A helical surface that mixes greasy patches with charged side chains poses a chemical problem: a binder must cover the hydrocarbon without stripping water from charges it cannot pair. Here that surface belonged to a DUF86 domain-containing protein from a Chloroflexota bacterium, and the binder was an antibody Fv. All structures and binding effects below were computed, not measured in a laboratory.

Target sequence: MMPKDDTVYLREILDCLALIEEYVAGVSYETFLRERMRRDAVIKQIENVGEAARKLSKDFRKQHFEVPWVQIIAMRHVATHEYSSLDWKVVWDTATLDIAPLKEAIQKILAQG

Starting design: VH: QVQLVQSGAEVKKPGSSVKVSCKASGGTFRDYILSWVRQAPGQGLEWMGWITPLDGSTNYAQKFQGRVIITADESSNTAYMELNSLKSEDTAVYYCAKGILPWEFYLRKPPSSDDDIWGQGTMVTVSS VL: DIVLTQTPLSLPVSLGDQASISCRSSQSVKPGYLGSNLHWYLQKPGQSPKLLIYKISNRLSGVPDRFSGSGSGTDFTLKISRVEAEDLGVYFCSQTEKPLTLTFGAGTKLELK

Predicted structure:
């Protein structure tokens, strides 16, 4: 059984992940590098995912250790504190390689509850 | 510049416990991810676990689960590793390390030597 | 969980030789920020280990270009094109995975004949 607040944060995470997928759908890496507004939008959603994950209860995160919560929360710190030093290739790889598996994992958790 | 300074060498009897400290300076301690790694004399490296000072989350290697307790005190920028029920095979140098972790390096500039910092090591000798 | 098998365990060389050290993982290294990665460390006598190569093939700043890392999947190699005296010591491969774990290989001692 999942606390009401954790369900809210999981749905927020899903919404942010869906936006990241939308922002990079059909986009080349070269286009991503040229389009500052798109890069800023992706980074904002990465930050929002980490913030929502930070608000999840500690017991919930421990119960669902298959999700890399620590790494997800850390993305928020890097996005907000080290923005001027971001490696945009890494941001791109995060958006195109990591988001879909993470979304699937969160969807599985919500379907069980 | 990030530095990790560990507590001094200890001699312990079998069955007792040891608590090694690791004081950090530089950087934002709350954002660290600190590992504890040990090395028995003449042997290789053995990861024991890590802690995130941000919320105190830990993950322990299965070999040490139930015997190791890793904690962090943000107010003093200090992490601790406590190993219980000591045996002679626990004789080793114990390191704390702030190193390559995917989230510390992946979203920022290529890492430098400041992104791989190890404490000086703490020798723990377990003998009767 | 993950086993890293390094070969050889001892590698005697003459200065100027090329050296090659193998690391095989029981679990494939998968790219991505939230995925897994493989790294190489050097430990000189009486010193703490130092990171040499991160994310398979990237030299840490200040590491000479005679060091190169390569590989994919489960098979990884560290090469030294011309061994110098300062290169002697024990080399460890290391793998990070999710959930957040870290494994070291047993080490390869690079030593003079």
């Amino acid at each position: 059984m999942m606390p009401k607040d954790d369900t809210v944060y999981l749905r927020e995470i899903l919404d942010c992940l869906a936006l990241i997928e939308e922002y990079v759908a059909g986009v080349s890496y070269e286009t991503f590098l040229r389009e500052r507004m798109r890069r800023d939008a992706v980074i904002k959603q990465i930050e929002n995912v980490g913030e929502a994950a930070r608000k999840l209860s500690k017991d919930f995160r421990k119960q669902h250790f298959e999700v890399p919560w620590v790494q997800i929360i850390a993305m928020r710190h890097v996005a907000t504190h080290e923005y001027s030093s971001l490696d945009w290739k890494v941001v791109w790889d995060t958006a195109t390689l990591d988001i879909a598996p993470l979304k699937e994992a969160i969807q599985k958790i919500l379907a069980q509850g | 510049q990030v530095q990790l300074v560990q507590s001094g060498a200890e001699v312990k009897k079998p069955g007792s416990s040891v608590k090694v400290s690791c004081k950090a300076s530089g950087g934002t301690f709350r954002d660290y991810i600190l590992s504890w790694v040990r090395q028995a004399p003449g042997q290789g490296l053995e990861w024991m676990g890590w802690i995130t000072p941000l919320d105190g989350s830990t993950n322990y290697a299965q070999k040490f689960q139930g015997r190791v307790i890793i904690t962090a005190d943000e107010s003093s920028n200090t992490a601790y590793m406590e190993l219980n029920s000591l045996k002679s095979e626990d004789t080793a140098v114990y390191y704390c390390a702030k190193g390559i972790l995917p989230w510390e390096f992946y979203l920022r500039k290529p890492p430098s030597s400041d992104d791989d910092i190890w404490g000086q090591g703490t020798m723990v000798t377990v003998s009767s | 969980d993950i086993v890293l098998t390094q070969t050889p365990l001892s590698l005697p060389v003459s200065l100027g030789d090329q050296a090659s050290i193998s690391c095989r993982s029981s679990q494939s290294v998968k790219p991505g920020y939230l995925g897994s990665n493989l790294h190489w460390y050097l430990q000189k006598p009486g010193q703490s280990p130092k990171l040499l190569i991160y994310k398979i093939s990237n030299r840490l700043s200040g590491v000479p270009d005679r060091f190169s890392g390569s590989g994919s999947g489960t098979d990884f190699t560290l090469k030294i094109s011309r061994v110098e005296a300062e290169d002697l010591g024990v080399y460890f491969c290391s793998q990070t995975e999710k959930p957040l774990t870290l494994t070291f290989g047993a080490g390869t001692k690079l030593e003079l004949k």

H: and L: mark the binder's heavy and light chains, each numbered sequentially; unprefixed residues belong to the target. Each variant was made from, and compared with, the baseline, the best design up to that point.

Variant 1 combined H:D55Y, H:S57R and H:W103Y. H:Asp55 had a salt bridge to Arg61 and a backbone hydrogen bond to Lys58, H:Ser57 lacked a steady partner, and H:Trp103 lay against Gln71 and Ala74. Predicted binding moved downward, and the changes were dropped. The model could not place this variant reliably, and no single change could be blamed.

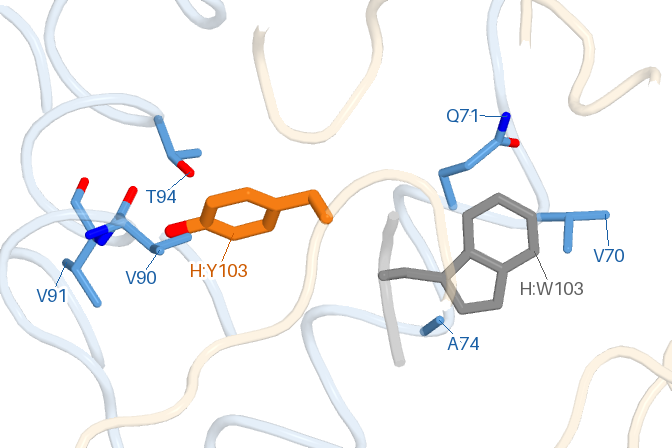
H:W103Y, overlaid on the baseline pose, with the old side chain gray, the new one orange, and target residues including Gln71 and Ala74 blue. The close-ups each come from a single predicted structure, whose polar contacts are dashed; the discussion ignores those that don't recur across predictions.

Variant 2, H:L54Y, replaced a CDR-H2 leucine that had no consistent contact. With it, the binder was predicted to bind more avidly, and this became the baseline. The tyrosine rested against Arg54, suggesting that its longer side chain spanned a gap that leucine had left open.

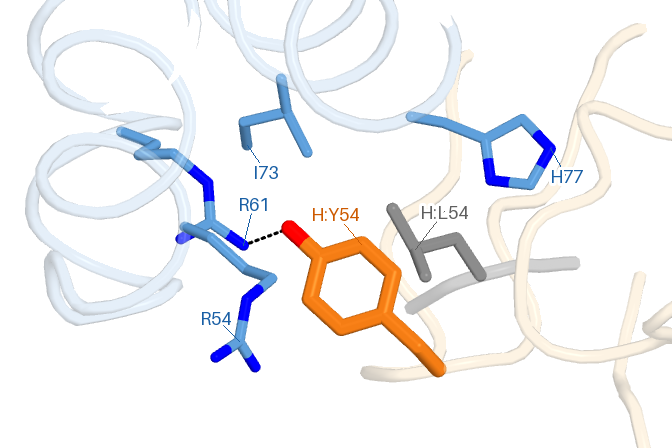
H:L54Y with Arg54, Arg61, Ile73 and His77.

Variant 3, H:F105L, altered a CDR-H3 phenylalanine that only grazed Val78. The change left modelled binding less tight and was discarded. Leucine made no lasting contact. So little was lost that the contacts hardly explained the result.

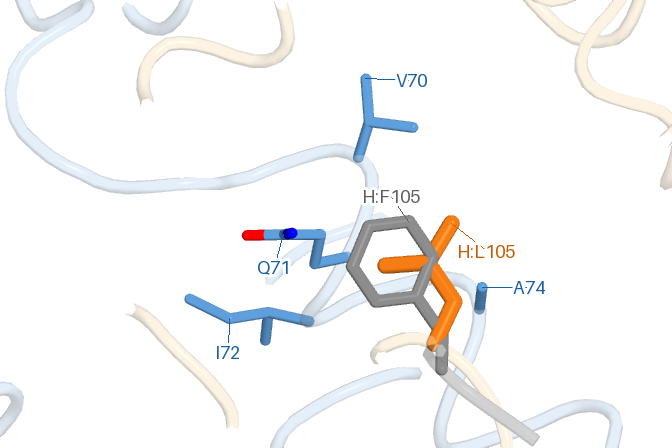
H:F105L with Val70, Gln71, Ile72 and Ala74.

Variant 4, L:L34I, changed a CDR-L1 leucine nestled against Pro68, Gln71 and Asp98. In simulations it was predicted to bind less favorably than the baseline, which stood. No dependable pose emerged. Isoleucine branches closer to the backbone, so shape may have mattered beyond hydrophobicity.

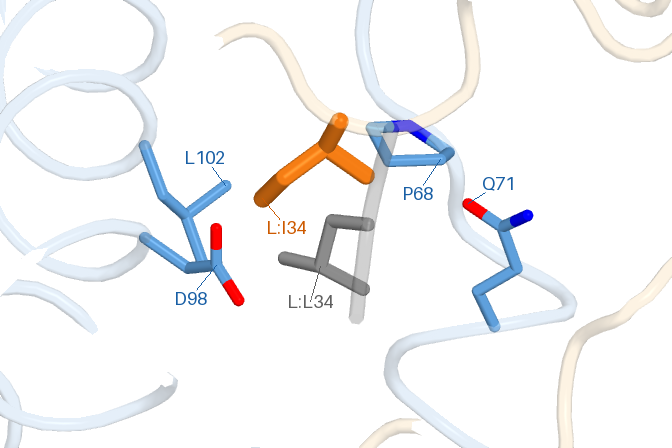
L:L34I with Pro68, Gln71, Asp98 and Leu102.

Variant 5, L:L34R, replaced the same leucine beside Pro68, Gln71 and Asp98. The direction of computed binding was downward, so leucine stayed. Arginine formed a salt bridge with Asp98 and a hydrogen bond to Thr94 but left Pro68 and Gln71, while L:Tyr33 moved from Val90 to Pro68, Pro101 and Leu102. The polar bonds apparently did not make up for leucine's fit.

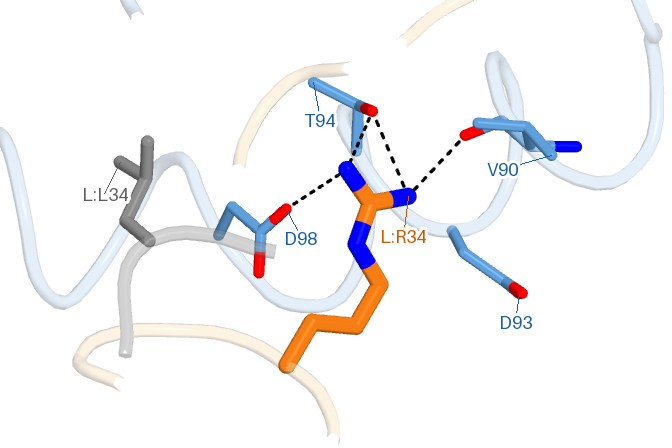
L:L34R with Val90, Asp93, Thr94 and Asp98, the old binder overlaid on the new pose.

Variant 6, H:L107N, changed a CDR-H3 leucine that touched Val78, Leu86, Val90 and Val91 and shared a backbone hydrogen bond with Asp87. With asparagine, the binder was expected to bind less avidly, and the change was set aside. Its pose was uncertain; plausibly, a short amide could neither suit that hydrophobic patch nor reach another partner.

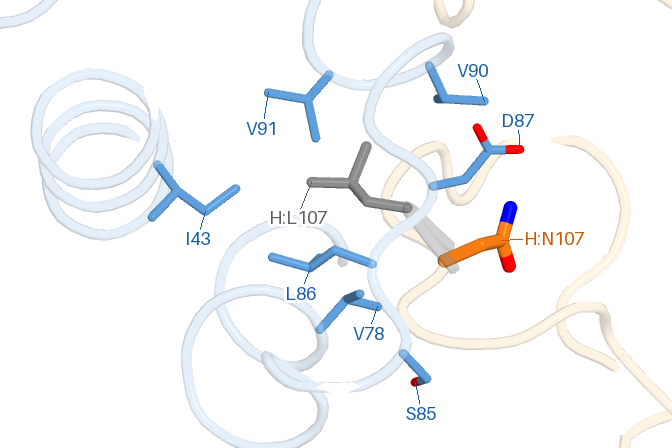
H:L107N, overlaid on the baseline pose, with Val78, Leu86, Asp87, Val90 and Val91.

Variant 7, H:L107K, took the same leucine from that patch. It left predicted binding far tighter and became the baseline. The pose shifted, with lysine lying against Glu82. H:Tyr106 took over the backbone bond to Asp87, H:Pro102 met Ala74 and H:Trp103 met His77, although H:Lys109 lost its backbone bond to Ser85. The gain probably came from this reseating of the loop.

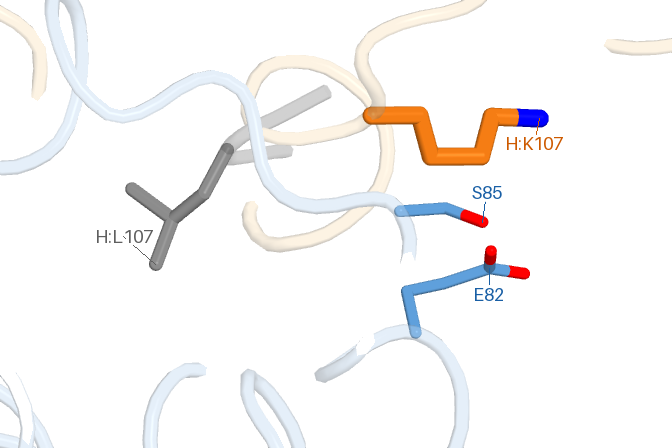
H:L107K with Glu82 and Ser85, the old binder overlaid on the new pose.

Variant 8, H:R108P, replaced an arginine that hydrogen-bonded to the backbone of Ser84 and paired its own backbone with Ser85. In simulations its computed binding was far less favorable than the baseline's, so arginine remained. Proline only brushed Ser85, Leu86 and Asp87, and H:Lys107 left Glu82. Lacking both a backbone NH and a polar side chain, proline presumably could not sustain those bonds.

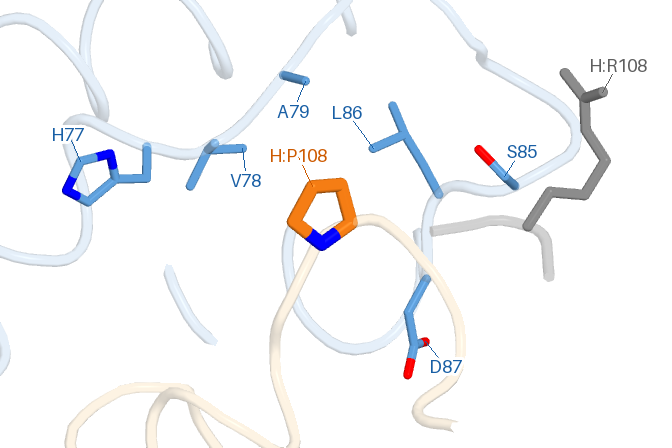
H:R108P with Ser85, Leu86 and Asp87, the old binder overlaid on the new pose.

Variant 9, H:Y54R, changed the tyrosine then resting on Arg54 and Ile73. Predicted binding went sharply downward, and the baseline held. Arginine found no steady partner and H:Asp31 lost His77, although H:Lys107 gained a salt bridge to Glu82. Repulsion from the target's Arg54 and Arg76 was a likely cause.

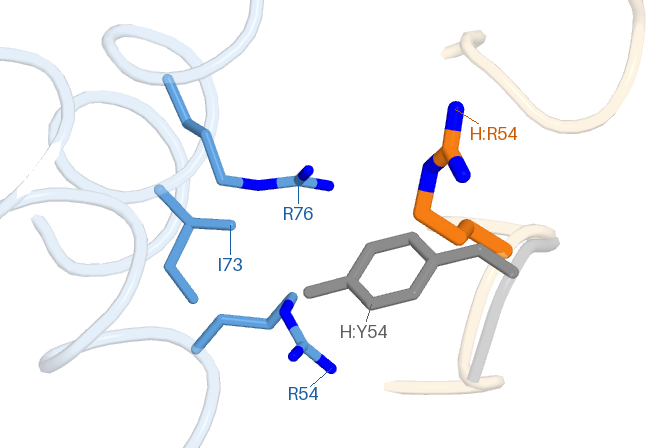
H:Y54R with Arg54, Ile73 and Arg76.

Variant 10, L:Y33S, altered a CDR-L1 tyrosine that touched Val90 and Asp93 and made a backbone hydrogen bond to Asp98. With serine, the binder was predicted to bind far less avidly, so tyrosine was kept. Serine scarcely reached Asp98. H:Thr52 gained Val70, but packing between H:Asp31 and His77, and between L:Lys98 and Pro68, disappeared. The ring's bulk probably helped seat this loop.

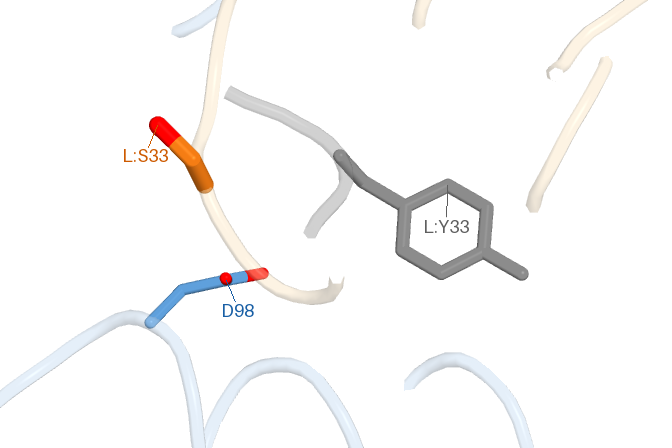
L:Y33S with Asp98, the old binder overlaid on the new pose.

Variant 11, H:D55E, lengthened the CDR-H2 acid that engaged Lys58 and Arg61. It left computed binding less tight and was not retained. Glutamate preserved those contacts, but H:Tyr54 lost Arg54 and H:Asp31 lost His77. Accommodating the extra methylene may have displaced these neighbors.

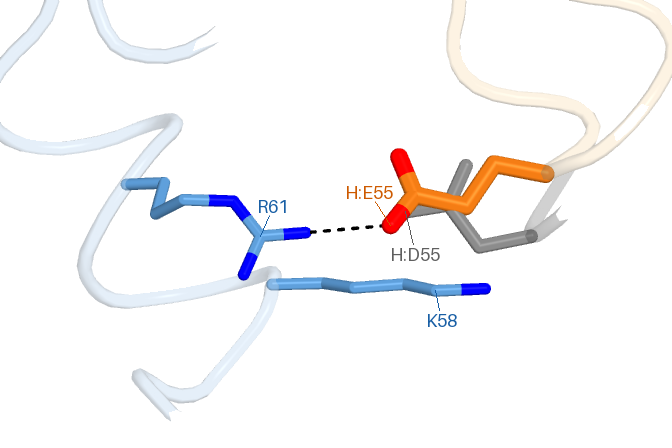
H:D55E with Lys58 and Arg61.

Variant 12, H:Y54E, put an acid in place of the tyrosine on Arg54 and Ile73. In simulations it was predicted to bind more favorably than the baseline, which it replaced. Glutamate formed a salt bridge with Arg76, although H:Asp31 lost its hydrogen bond to His77 and H:Lys107 left Glu82. The series suggested that this basic patch rewarded a side chain that reached it, preferably an acid, and repelled a positive charge.

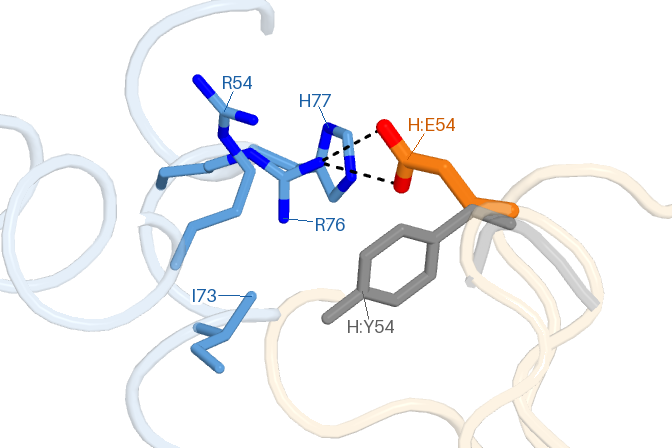
H:Y54E with Arg54, Ile73, Arg76 and His77.

Variant 13 combined H:P102I, L:Y33F and L:L34F. H:Pro102 had touched Gln71 and Ala74; L:Tyr33, Val90 and Asp93; and L:Leu34, Gln71, Met75 and Asp98. Modelled binding moved steeply downward, and all three were dropped. In a shifted pose, isoleucine only skimmed Gln71, while both phenylalanines packed broadly around Gln71 and Met75 and kept their backbone bonds to Asp98. H:Ile33 lost Val70, and H:Tyr106 no longer lay against Val91 and Thr94. Local packing may have come at the expense of overall fit, though no change was tested alone.

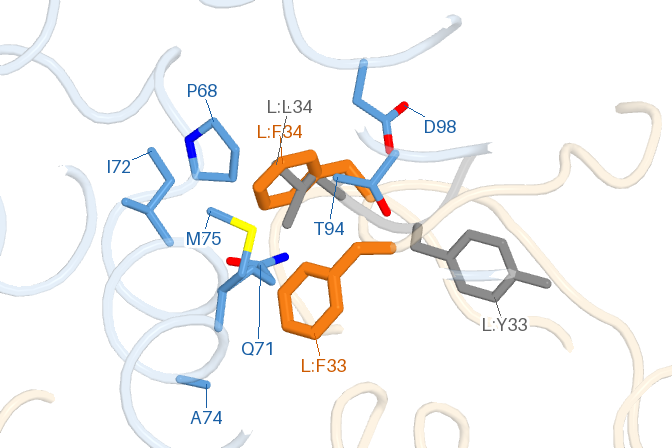
L:L34F and L:Y33F with Pro68, Gln71, Met75, Thr94 and Asp98.

Variant 14, H:K107Y, replaced the lysine, which by then leaned on His81. With tyrosine, the binder was expected to bind less avidly, so lysine stayed. Tyrosine covered Val78, Val90 and Val91 and hydrogen-bonded to Thr94 and the Asp87 backbone. Salt bridges formed elsewhere, but H:Pro102 lost Gln71 and Ala74, and H:Trp103 traded His77 for Gln71. By occupying leucine's former patch, the ring seemingly undid the loop's reseating.

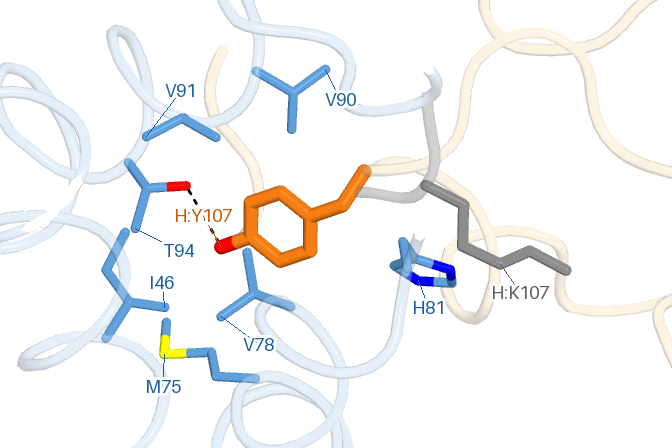
H:K107Y with Val78, His81, Val90, Val91 and Thr94, the old binder overlaid on the new pose.

Variant 15 combined H:Y106F, H:K109E and L:P99N. H:Tyr106 had covered Met75, Val78, Val90, Val91 and Thr94, hydrogen-bonding to Thr94 and the Asp87 backbone; H:Lys109 had no stable contact; and L:Pro99, in CDR-L3, touched Phe65. Together the changes left predicted binding tighter and were kept. Phenylalanine gave up Met75 and the Thr94 hydrogen bond but retained the rest, and glutamate found no partner. Asparagine hydrogen-bonded to the backbones of Phe65 and Trp69, touched Pro68 and made a backbone bond to Gln71. H:Trp103 gained a backbone bond to His81, while H:Pro102 lost Gln71. The new hydrogen bonds may have helped, but credit could not be divided among the changes.

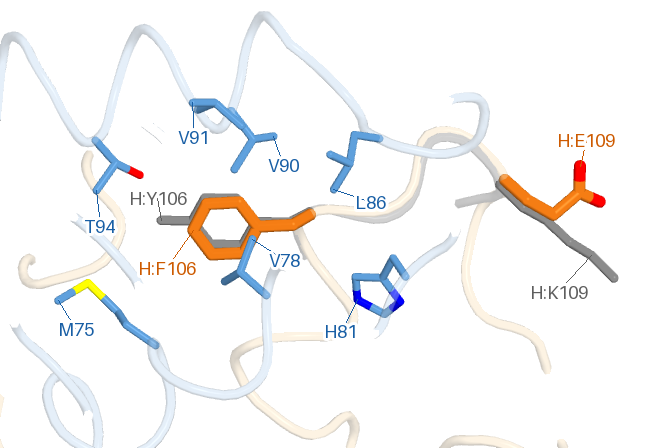
H:Y106F and H:K109E with Met75, Val78, Val90, Val91 and Thr94.

Variant 15 was the best design overall, carrying H:L54E, H:Y106F, H:L107K, H:K109E and L:P99N. Its interface was modelled with confidence, and it was predicted to bind far better than the start.

Final design: VH: QVQLVQSGAEVKKPGSSVKVSCKASGGTFRDYILSWVRQAPGQGLEWMGWITPEDGSTNYAQKFQGRVIITADESSNTAYMELNSLKSEDTAVYYCAKGILPWEFFKREPPSSDDDIWGQGTMVTVSS VL: DIVLTQTPLSLPVSLGDQASISCRSSQSVKPGYLGSNLHWYLQKPGQSPKLLIYKISNRLSGVPDRFSGSGSGTDFTLKISRVEAEDLGVYFCSQTEKNLTLTFGAGTKLELK

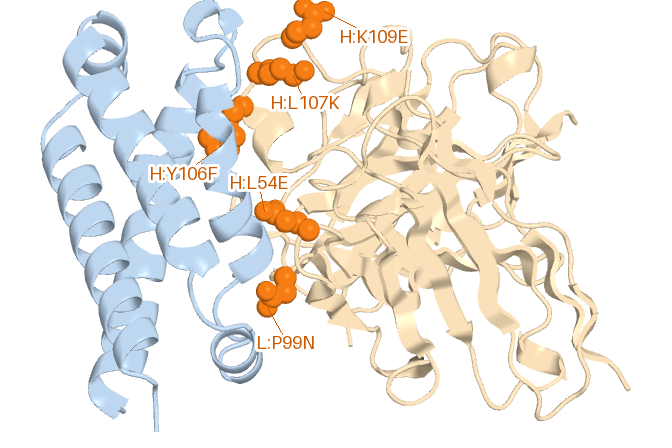
The final complex, with the target pale blue, the binder pale orange, and side chains that differ from the start as orange spheres.

In sum, the predictions favored acids facing the target's basic patch: H:Glu54 at Arg76 and the shorter H:Asp55 at Arg61. In CDR-H3 they favored an aromatic ring at H:106 over Val78, Val90 and Val91, lysine at H:107 lying outside that patch, and H:Arg108 bonding to the backbone around Ser85, with H:Trp103 and H:Phe105 retained. In the light chain they favored bulky L:Tyr33 and hydrophobic L:Leu34 near Gln71 and Asp98, while polar L:Asn99 was supported only as part of a group. They argued against positive charge at H:54, a longer acid at H:55, leucine at H:105, asparagine or tyrosine at H:107, proline at H:108, serine at L:33, and isoleucine or arginine at L:34, and they warned against judging any change by its new contacts alone.